The target was a glycosyl transferase from Bacillales, possibly a single domain of it.

Target sequence: MEVRLFYRTQRDLATALNQLVDAYWQEEIKEDELIEGIKSMYEHNQEKLIKNNEFTKVVQQQSGKRRLAIVGKILEKEIG

Starting antibody Fv, numbered sequentially along each chain: VH: QVQLQESGPGLVKPSQTLSLTCSFSGFSLSTSGVAVGWIRQPSGKGLEWLAYIYYDDDKWYNPSLKSRLTISKDTSKNQVSLKITSVTAADTAVYFCARIGSLSFGYWGQGTLVTVSS VL: DIQMTQSTSSLSASVGDRVTITCRASQRVKSYLAWYQQKPGKAVKLLIYYASRLHSGVPSRFSGSGSGTDYTLTISSLQQEDFATYFCQQGYKENLTFGQGTKLEIK

The two are predicted to dock like this:
Amino acid sequence: MEVRLFYRTQRDLATALNQLVDAYWQEEIKEDELIEGIKSMYEHNQEKLIKNNEFTKVVQQQSGKRRLAIVGKILEKEIG
Amino acid sequence: QVQLQESGPGLVKPSQTLSLTCSFSGFSLSTSGVAVGWIRQPSGKGLEWLAYIYYDDDKWYNPSLKSRLTISKDTSKNQVSLKITSVTAADTAVYFCARIGSLSFGYWGQGTLVTVSS
Amino acid sequence: DIQMTQSTSSLSASVGDRVTITCRASQRVKSYLAWYQQKPGKAVKLLIYYASRLHSGVPSRFSGSGSGTDYTLTISSLQQEDFATYFCQQGYKENLTFGQGTKLEIK
């Protein structure tokens, strides 16, 4: 699975984020791949993913609480 | 085994359109997240990215050149094409195509020289 | 735009030497920094991505380090086949930019 550097919209970013997390849950990718992908998605698309220390509304609506709990834990650990 | 090969005209006259084709094997542009792009290198100078195109036809252009560039793909032929309009001597360069991975240009072609001259 | 600067355009060394090539970004690139090897008439080869990760098939004598704006490529024991031009590239901002290159020549 290849992860893009840059996404044009929050909806495209959320779709890619969901595919990455779902691939991890289905054991198609390993934890290191998940962490790398989430870190890259945040660092290249910052305001599309997180604004004012919260996930953006589009991402919240599209990705859901269970996926974002995982994403949030990874970003908290990797970013500090 | 990932391989890419550039094909171009060799010589183009000023003001004409430069057309380049990248033919590749060992991967498909139908795979999610995969992109192919173009980089050029004028003689004795550095590298300059031009454009890249994703599997879903999303296109990204170098903003300094965007008005003159058109990138396209033919997934069934494993080809990506680039057109550069209104060429000048400044467009003389070796042109490379490359597969874009998550963070970098992981696989490159050998390059093809294009000279813009009368 | 992020300007990438390789302050040394040419470097002379002998087989067996430890060689360090530097790259400076005009702003922080958060380790989204790659190193490439270029030889005339050959495909450009990715060596290092994400500042320090070795690309598949690249010999372990190559290593990358750095953070923020300052990054280095190190060749721990130079081999005959390592004489080439080396480029850095930032992948942090969408207008991707390269350093101007450092040519490594035989002494």

All structures and binding outcomes here were computed, and none was measured.

## Trial 1: heavy-chain S32P and L103Y

Together, heavy-chain S32P and L103Y left predicted binding about the same. In CDR-H1, S32 had brushed target E2 and Q19, while proline grazed only E2. In CDR-H3, L103 had skimmed target L5, E36 and S40, whereas tyrosine packed against E36 and hydrogen-bonded to it. Heavy-chain S102 also gained a hydrogen bond to target E2. The added contacts brought no clear benefit, so the start remained the working design.

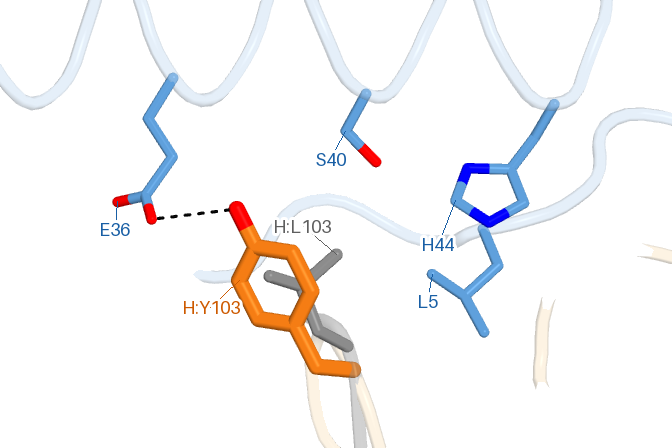
Heavy-chain L103Y near target L5, E36, S40 and H44, with the old side chain gray, the new one orange and target residues blue. Here and below, any dashes link polar atoms that lie close in one sampled model; only those that persist from model to model count as bonds in the text.

## Trial 2: heavy-chain S32P and Y55G

Pairing heavy-chain S32P with Y55G gave a predicted gain. Proline again grazed target E2, and the hydrogen bond from heavy-chain S102 to E2 reappeared. In CDR-H2, glycine gave up the tyrosine's faint contact with target R4. Proline and glycine both alter backbone freedom, so the loops may have settled more favorably, but neither mutation was tested alone. Both were carried forward.

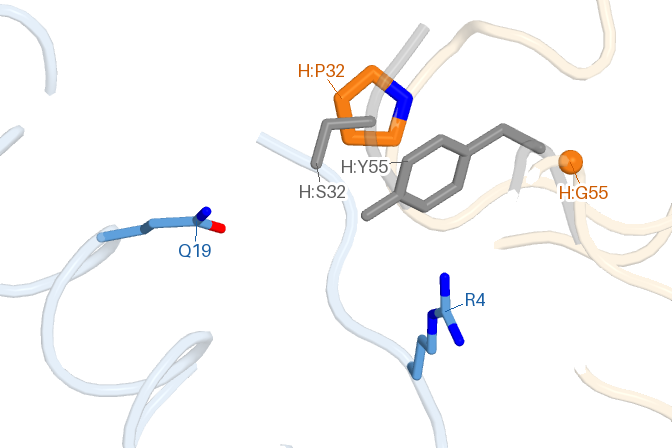
Heavy-chain S32P and Y55G with target R4 and Q19.

## Trial 3: light-chain Y50F

Light-chain Y50F caused a large predicted loss. This CDR-L2 tyrosine only grazed target K39 in the working design, though it had hydrogen-bonded to K39 at the start. Phenylalanine lacks just the hydroxyl, suggesting that this group mattered, but the mutant complex was too uncertain to show how. Tyrosine stayed.

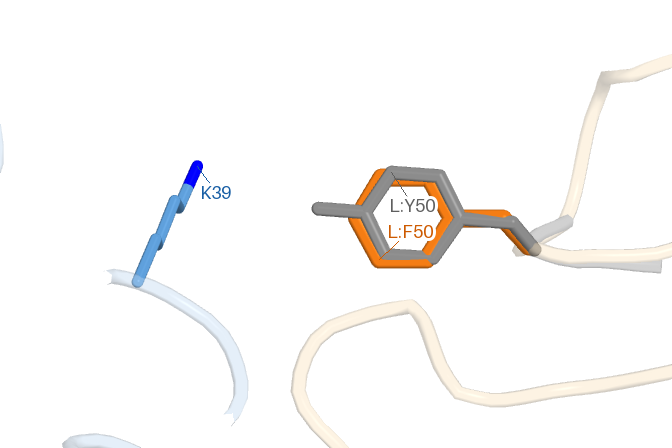
Light-chain Y50F beside target K39.

## Trial 4: heavy-chain I100L

A large predicted gain followed heavy-chain I100L. Isoleucine at this CDR-H3 position had made no consistent target contact, whereas leucine packed against target L5. The side chains are equal in size, so moving the branch farther from the backbone probably let a methyl group reach this hydrophobic spot. Leucine joined the working design.

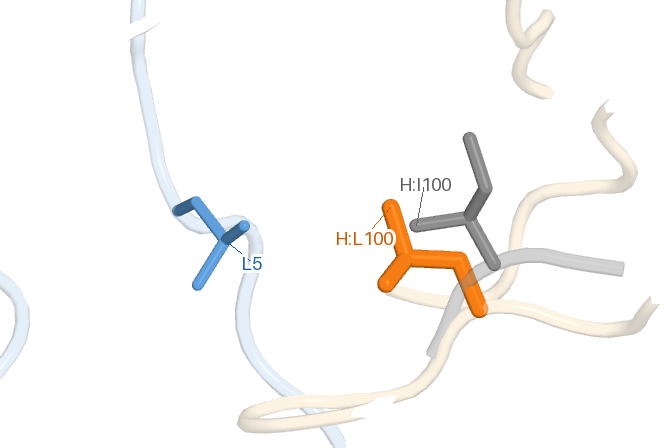
Heavy-chain I100L beside target L5.

## Trial 5: light-chain Y92E

With light-chain Y92E, the predicted loss was large. The CDR-L3 tyrosine had hydrogen-bonded to target Q46, while glutamate made only glancing contact with target F6, E43 and H44. Removing the ring and placing a negative charge near E43 may both have hurt. The mutation was dropped.

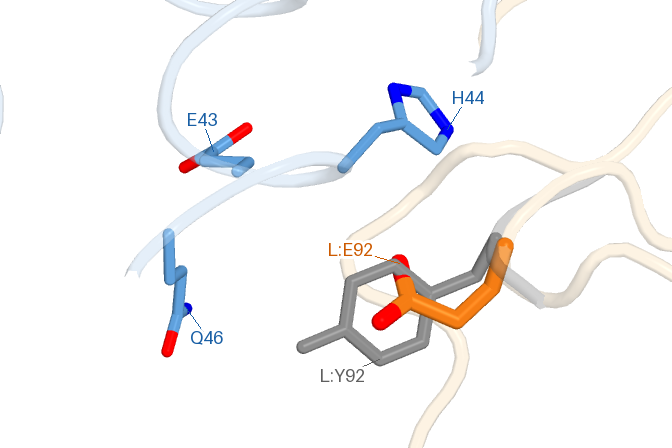
Light-chain Y92E with target E43, H44 and Q46.

## Trial 6: heavy-chain K59F and light-chain K30P

Combining heavy-chain K59F with light-chain K30P produced a large predicted loss. In CDR-H2, phenylalanine preserved the backbone hydrogen bond to target R8. In CDR-L1, K30 had lightly touched target E43 and Q46, and proline grazed only E43. These small changes did not explain the result, and the blame could not be divided. Both lysines were retained.

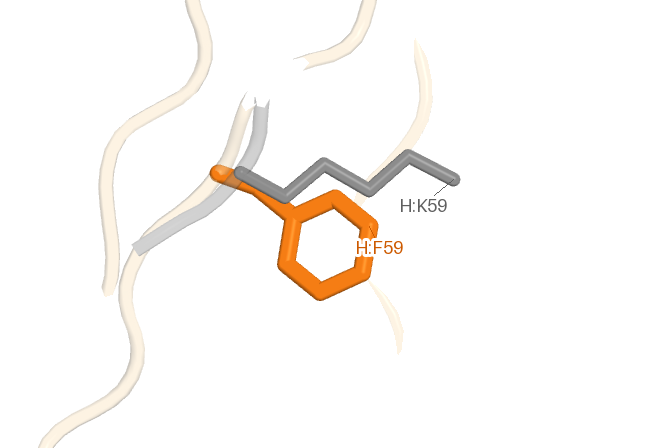
Heavy-chain K59F, with no target residue near enough to draw.

## Trial 7: light-chain G91D

Light-chain G91D made little predicted difference. Aspartate kept this CDR-L3 position's backbone hydrogen bond to target H44 and added packing against target L5. The cost of putting a carboxylate beside a leucine may have cancelled the benefit of filling the space. The working design kept glycine.

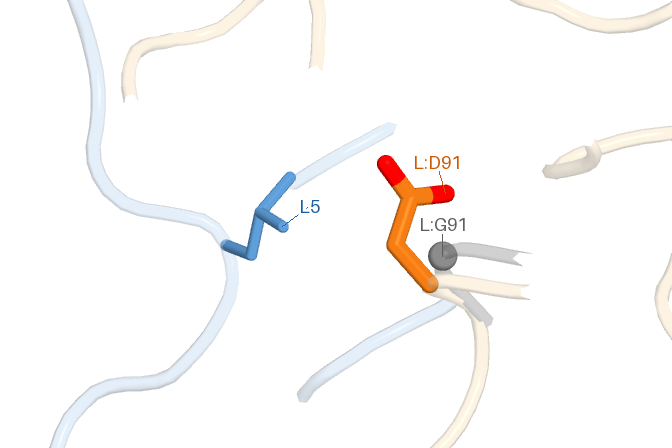
Light-chain G91D beside target L5.

## Trial 8: light-chain Y32R

Light-chain Y32R led to a large predicted loss and was discarded. The CDR-L1 tyrosine had lain against the helical target residues S40, E43 and H44, hydrogen-bonding to E43. With arginine, the antibody could not be placed reliably. A charge complementary to E43 was apparently no substitute for the flat ring.

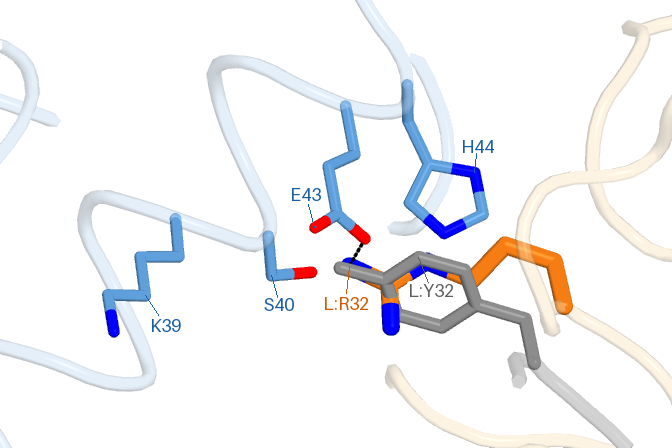
Light-chain Y32R with target K39, S40, E43 and H44.

## Trial 9: light-chain G91V

Light-chain G91V brought a predicted gain. Like aspartate, valine packed against target L5 and preserved the backbone bond to target H44. Light-chain Y32 gained a hydrogen bond to the backbone of target K39, while light-chain Y92 lost its bond to target Q46. Valine plausibly filled the space without aspartate's cost of shielding a charge from water, and it was carried forward.

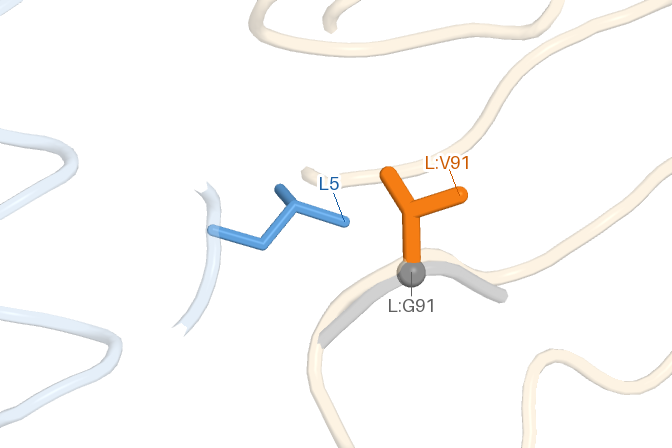
Light-chain G91V beside target L5.

## Trial 10: heavy-chain Y54N

The outcome of heavy-chain Y54N was a large predicted loss. The CDR-H2 ring had rested against target R4, which asparagine scarcely reached. Heavy-chain D56 now packed against R4, and heavy-chain D58 traded its salt bridge with target R8 for packing, approaching the like-charged target D12. Contacts from heavy-chain V34 to target E2 and light-chain Y32 to target K39 also disappeared. The ring seemed to support the surrounding interface, and it stayed.

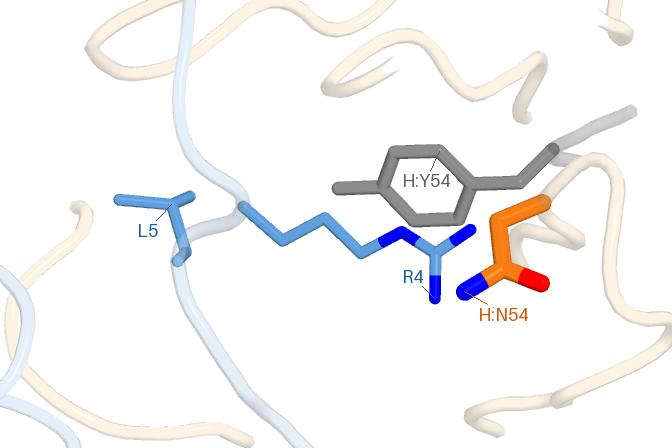
Heavy-chain Y54N with target R4 and L5.

## Trial 11: light-chain Y32W

Light-chain Y32W gave a predicted loss. Tryptophan retained the packing against target S40, E43 and H44 and the hydrogen bond to E43, but leaned against target K39 instead of bonding to its backbone. Light-chain V91 also lost its packing against target L5. The larger ring probably fitted less precisely, so tyrosine remained.

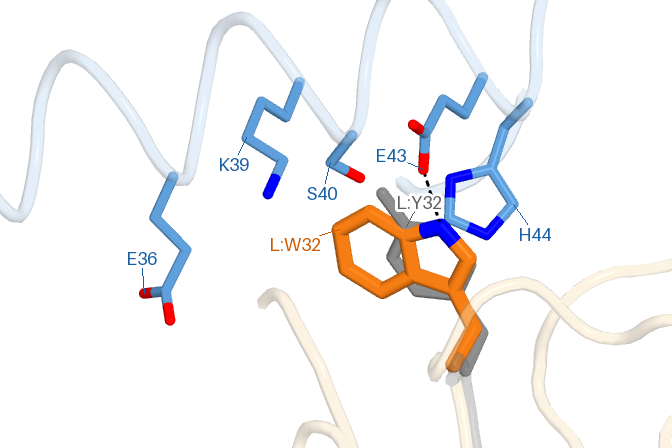
Light-chain Y32W with target E36, K39, S40, E43 and H44.

## Trial 12: heavy-chain Y54R

A large predicted loss came with heavy-chain Y54R, which was set aside. Tyrosine had packed against target R4, and the mutant yielded no trustworthy arrangement to compare. Repulsion between the arginines was plausible, although the asparagine result suggested that losing the ring was costly in itself.

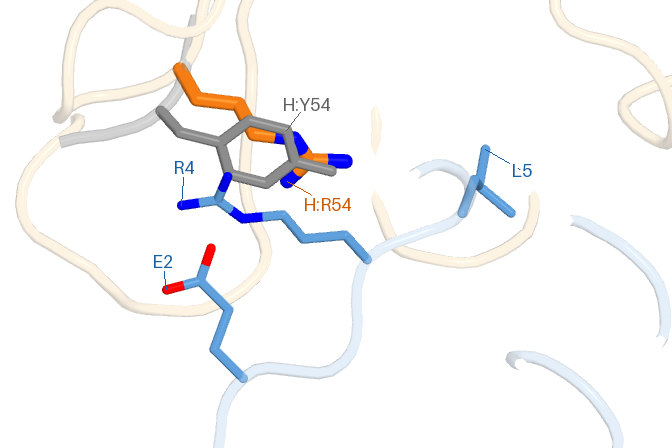
Heavy-chain Y54R with target E2, R4 and L5.

## Trial 13: light-chain R53N

Predicted binding held about level with light-chain R53N. In CDR-L2, arginine's packing and salt bridge with target E36 gave way to a hydrogen bond, and heavy-chain L100 lost its packing against target L5. A neutral polar partner appeared sufficient for E36, but the mutation was not adopted.

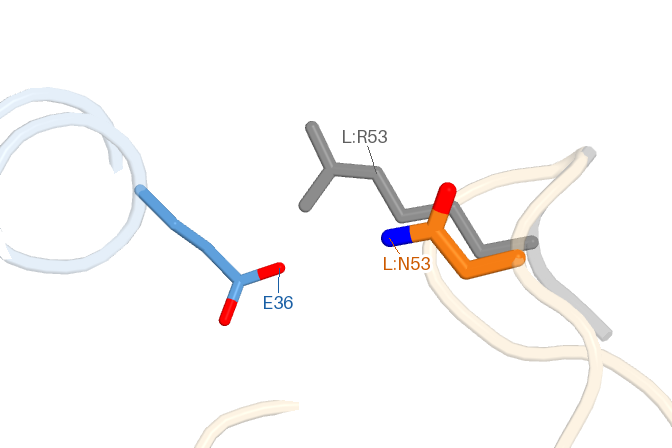
Light-chain R53N beside target E36.

## Trial 14: heavy-chain W60Y

Heavy-chain W60Y was essentially neutral in the prediction. Tyrosine in CDR-H2 lay against target F6 and R8 as tryptophan had, suggesting that either ring could cover this patch. Heavy-chain D58 gained packing against R8, while heavy-chain L100 again lost its packing against target L5. The working design kept tryptophan.

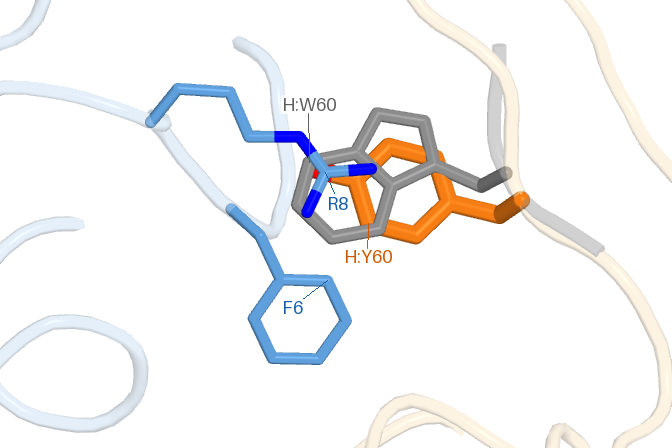
Heavy-chain W60Y with target F6 and R8.

## Trial 15: heavy-chain G101H

Heavy-chain G101H yielded neither a predicted gain nor a loss. The CDR-H3 glycine had brushed target E2 and V3, whereas histidine found no lasting contact. Heavy-chain V34 lost its packing against E2, and heavy-chain S102 its hydrogen bonds to it. New contacts may have compensated: heavy-chain W60 with target Y7, and light-chain K30 and Y92 with target E43 and Q46, respectively. Glycine stayed.

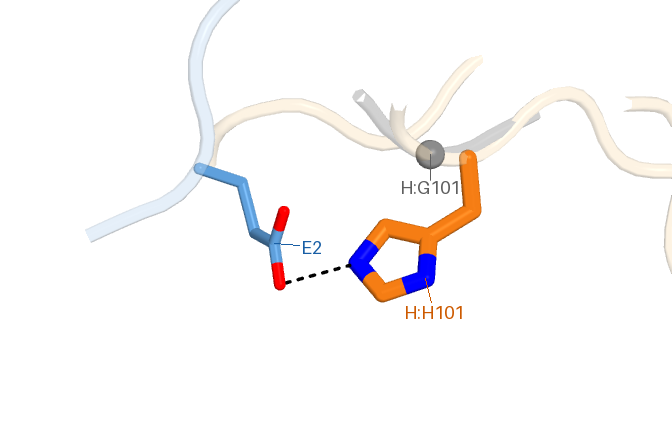
Heavy-chain G101H beside target E2.

## Trial 16: heavy-chain D56N

After heavy-chain D56N, predicted binding was about unchanged. The CDR-H2 salt bridge to target R4 became a hydrogen bond. As in trial 10, heavy-chain D58 swapped its salt bridge with target R8 for packing and neared target D12, and light-chain Y32 lost its bond to target K39. Those shifts alone therefore seemed unlikely to explain that earlier loss. Aspartate was retained.

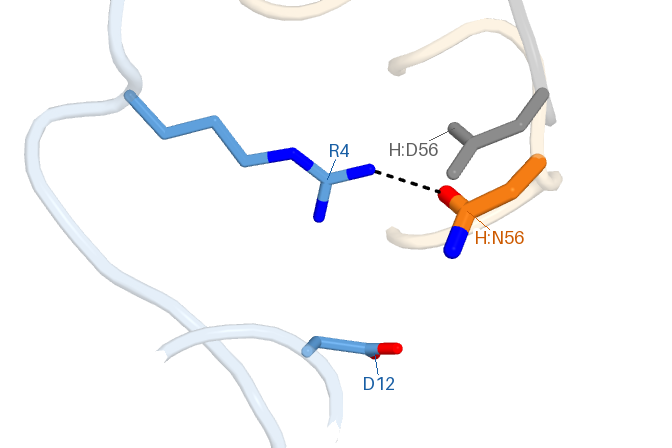
Heavy-chain D56N with target R4 and D12.

## Trial 17: heavy-chain V34H and Y54W

Heavy-chain V34H and Y54W together caused a large predicted loss. In CDR-H1, histidine replaced valine's packing against target E2 with a hydrogen bond, while tryptophan still lay against target R4. Heavy-chain S102 lost hydrogen bonds to target E2 and V3, and light-chain Y32 lost its bond to target K39. Light-chain Y92 and L96 gained contacts with target Q46 and F6, respectively. The added bulk may have crowded the site, but neither mutation was isolated, and both were dropped.

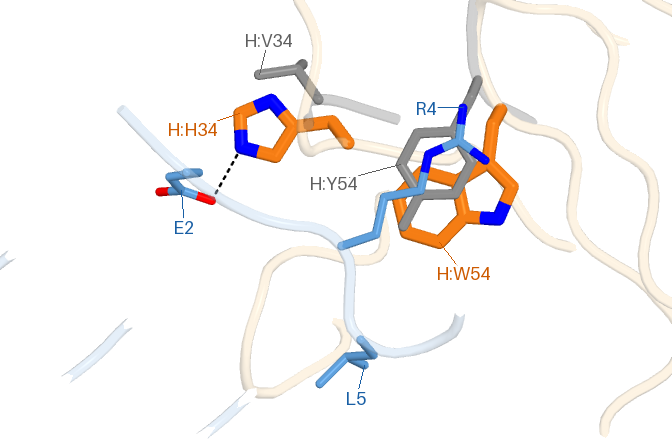
Heavy-chain V34H and Y54W with target E2, R4 and L5.

## The final design

The best design carried heavy-chain S32P, Y55G and I100L with light-chain G91V. It showed a large predicted gain over the start and a confidently modelled interface.

Final sequence: VH: QVQLQESGPGLVKPSQTLSLTCSFSGFSLSTPGVAVGWIRQPSGKGLEWLAYIYGDDDKWYNPSLKSRLTISKDTSKNQVSLKITSVTAADTAVYFCARLGSLSFGYWGQGTLVTVSS VL: DIQMTQSTSSLSASVGDRVTITCRASQRVKSYLAWYQQKPGKAVKLLIYYASRLHSGVPSRFSGSGSGTDYTLTISSLQQEDFATYFCQQVYKENLTFGQGTKLEIK

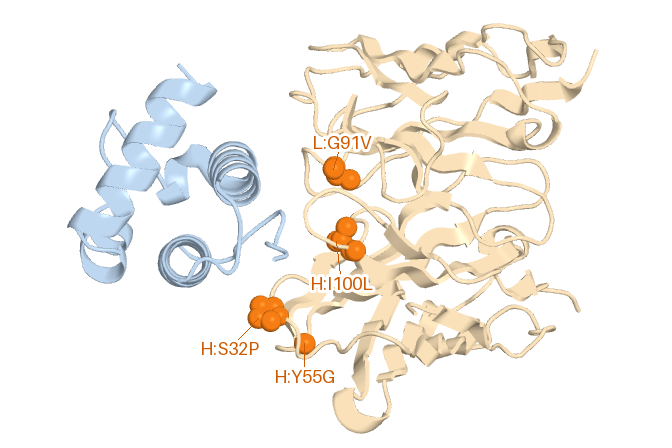
The final complex, with the target pale blue, the binder pale orange and side chains that differ from the start as orange spheres.

## What this target wants from a binder

The predictions favored a binder spanning the target's N-terminal loop and its helical face from E36 to H44. Target L5 was best served by aliphatic side chains, heavy-chain L100 and light-chain V91. The L100 contact sometimes vanished without penalty, however, so direct packing may be only part of leucine's contribution.

Along the loop, the models favored heavy-chain Y54 against target R4, an aspartate or asparagine at heavy-chain 56, and a tryptophan or tyrosine at heavy-chain 60 over target F6 and R8. Heavy-chain P32 and G55 were favored as a pair. On the helical side, they preferred tyrosines at light-chain 32, 50 and 92, while light-chain 53 could meet target E36 with either arginine or asparagine.

The predictions argued against replacing those light-chain tyrosines or heavy-chain Y54, and even close aromatic relatives fell short at light-chain 32 and 50. They also disfavored heavy-chain V34H with Y54W, and heavy-chain K59F with light-chain K30P. Overall, well-fitted rings and hydrophobic side chains appeared to matter more than the individual salt bridges tested.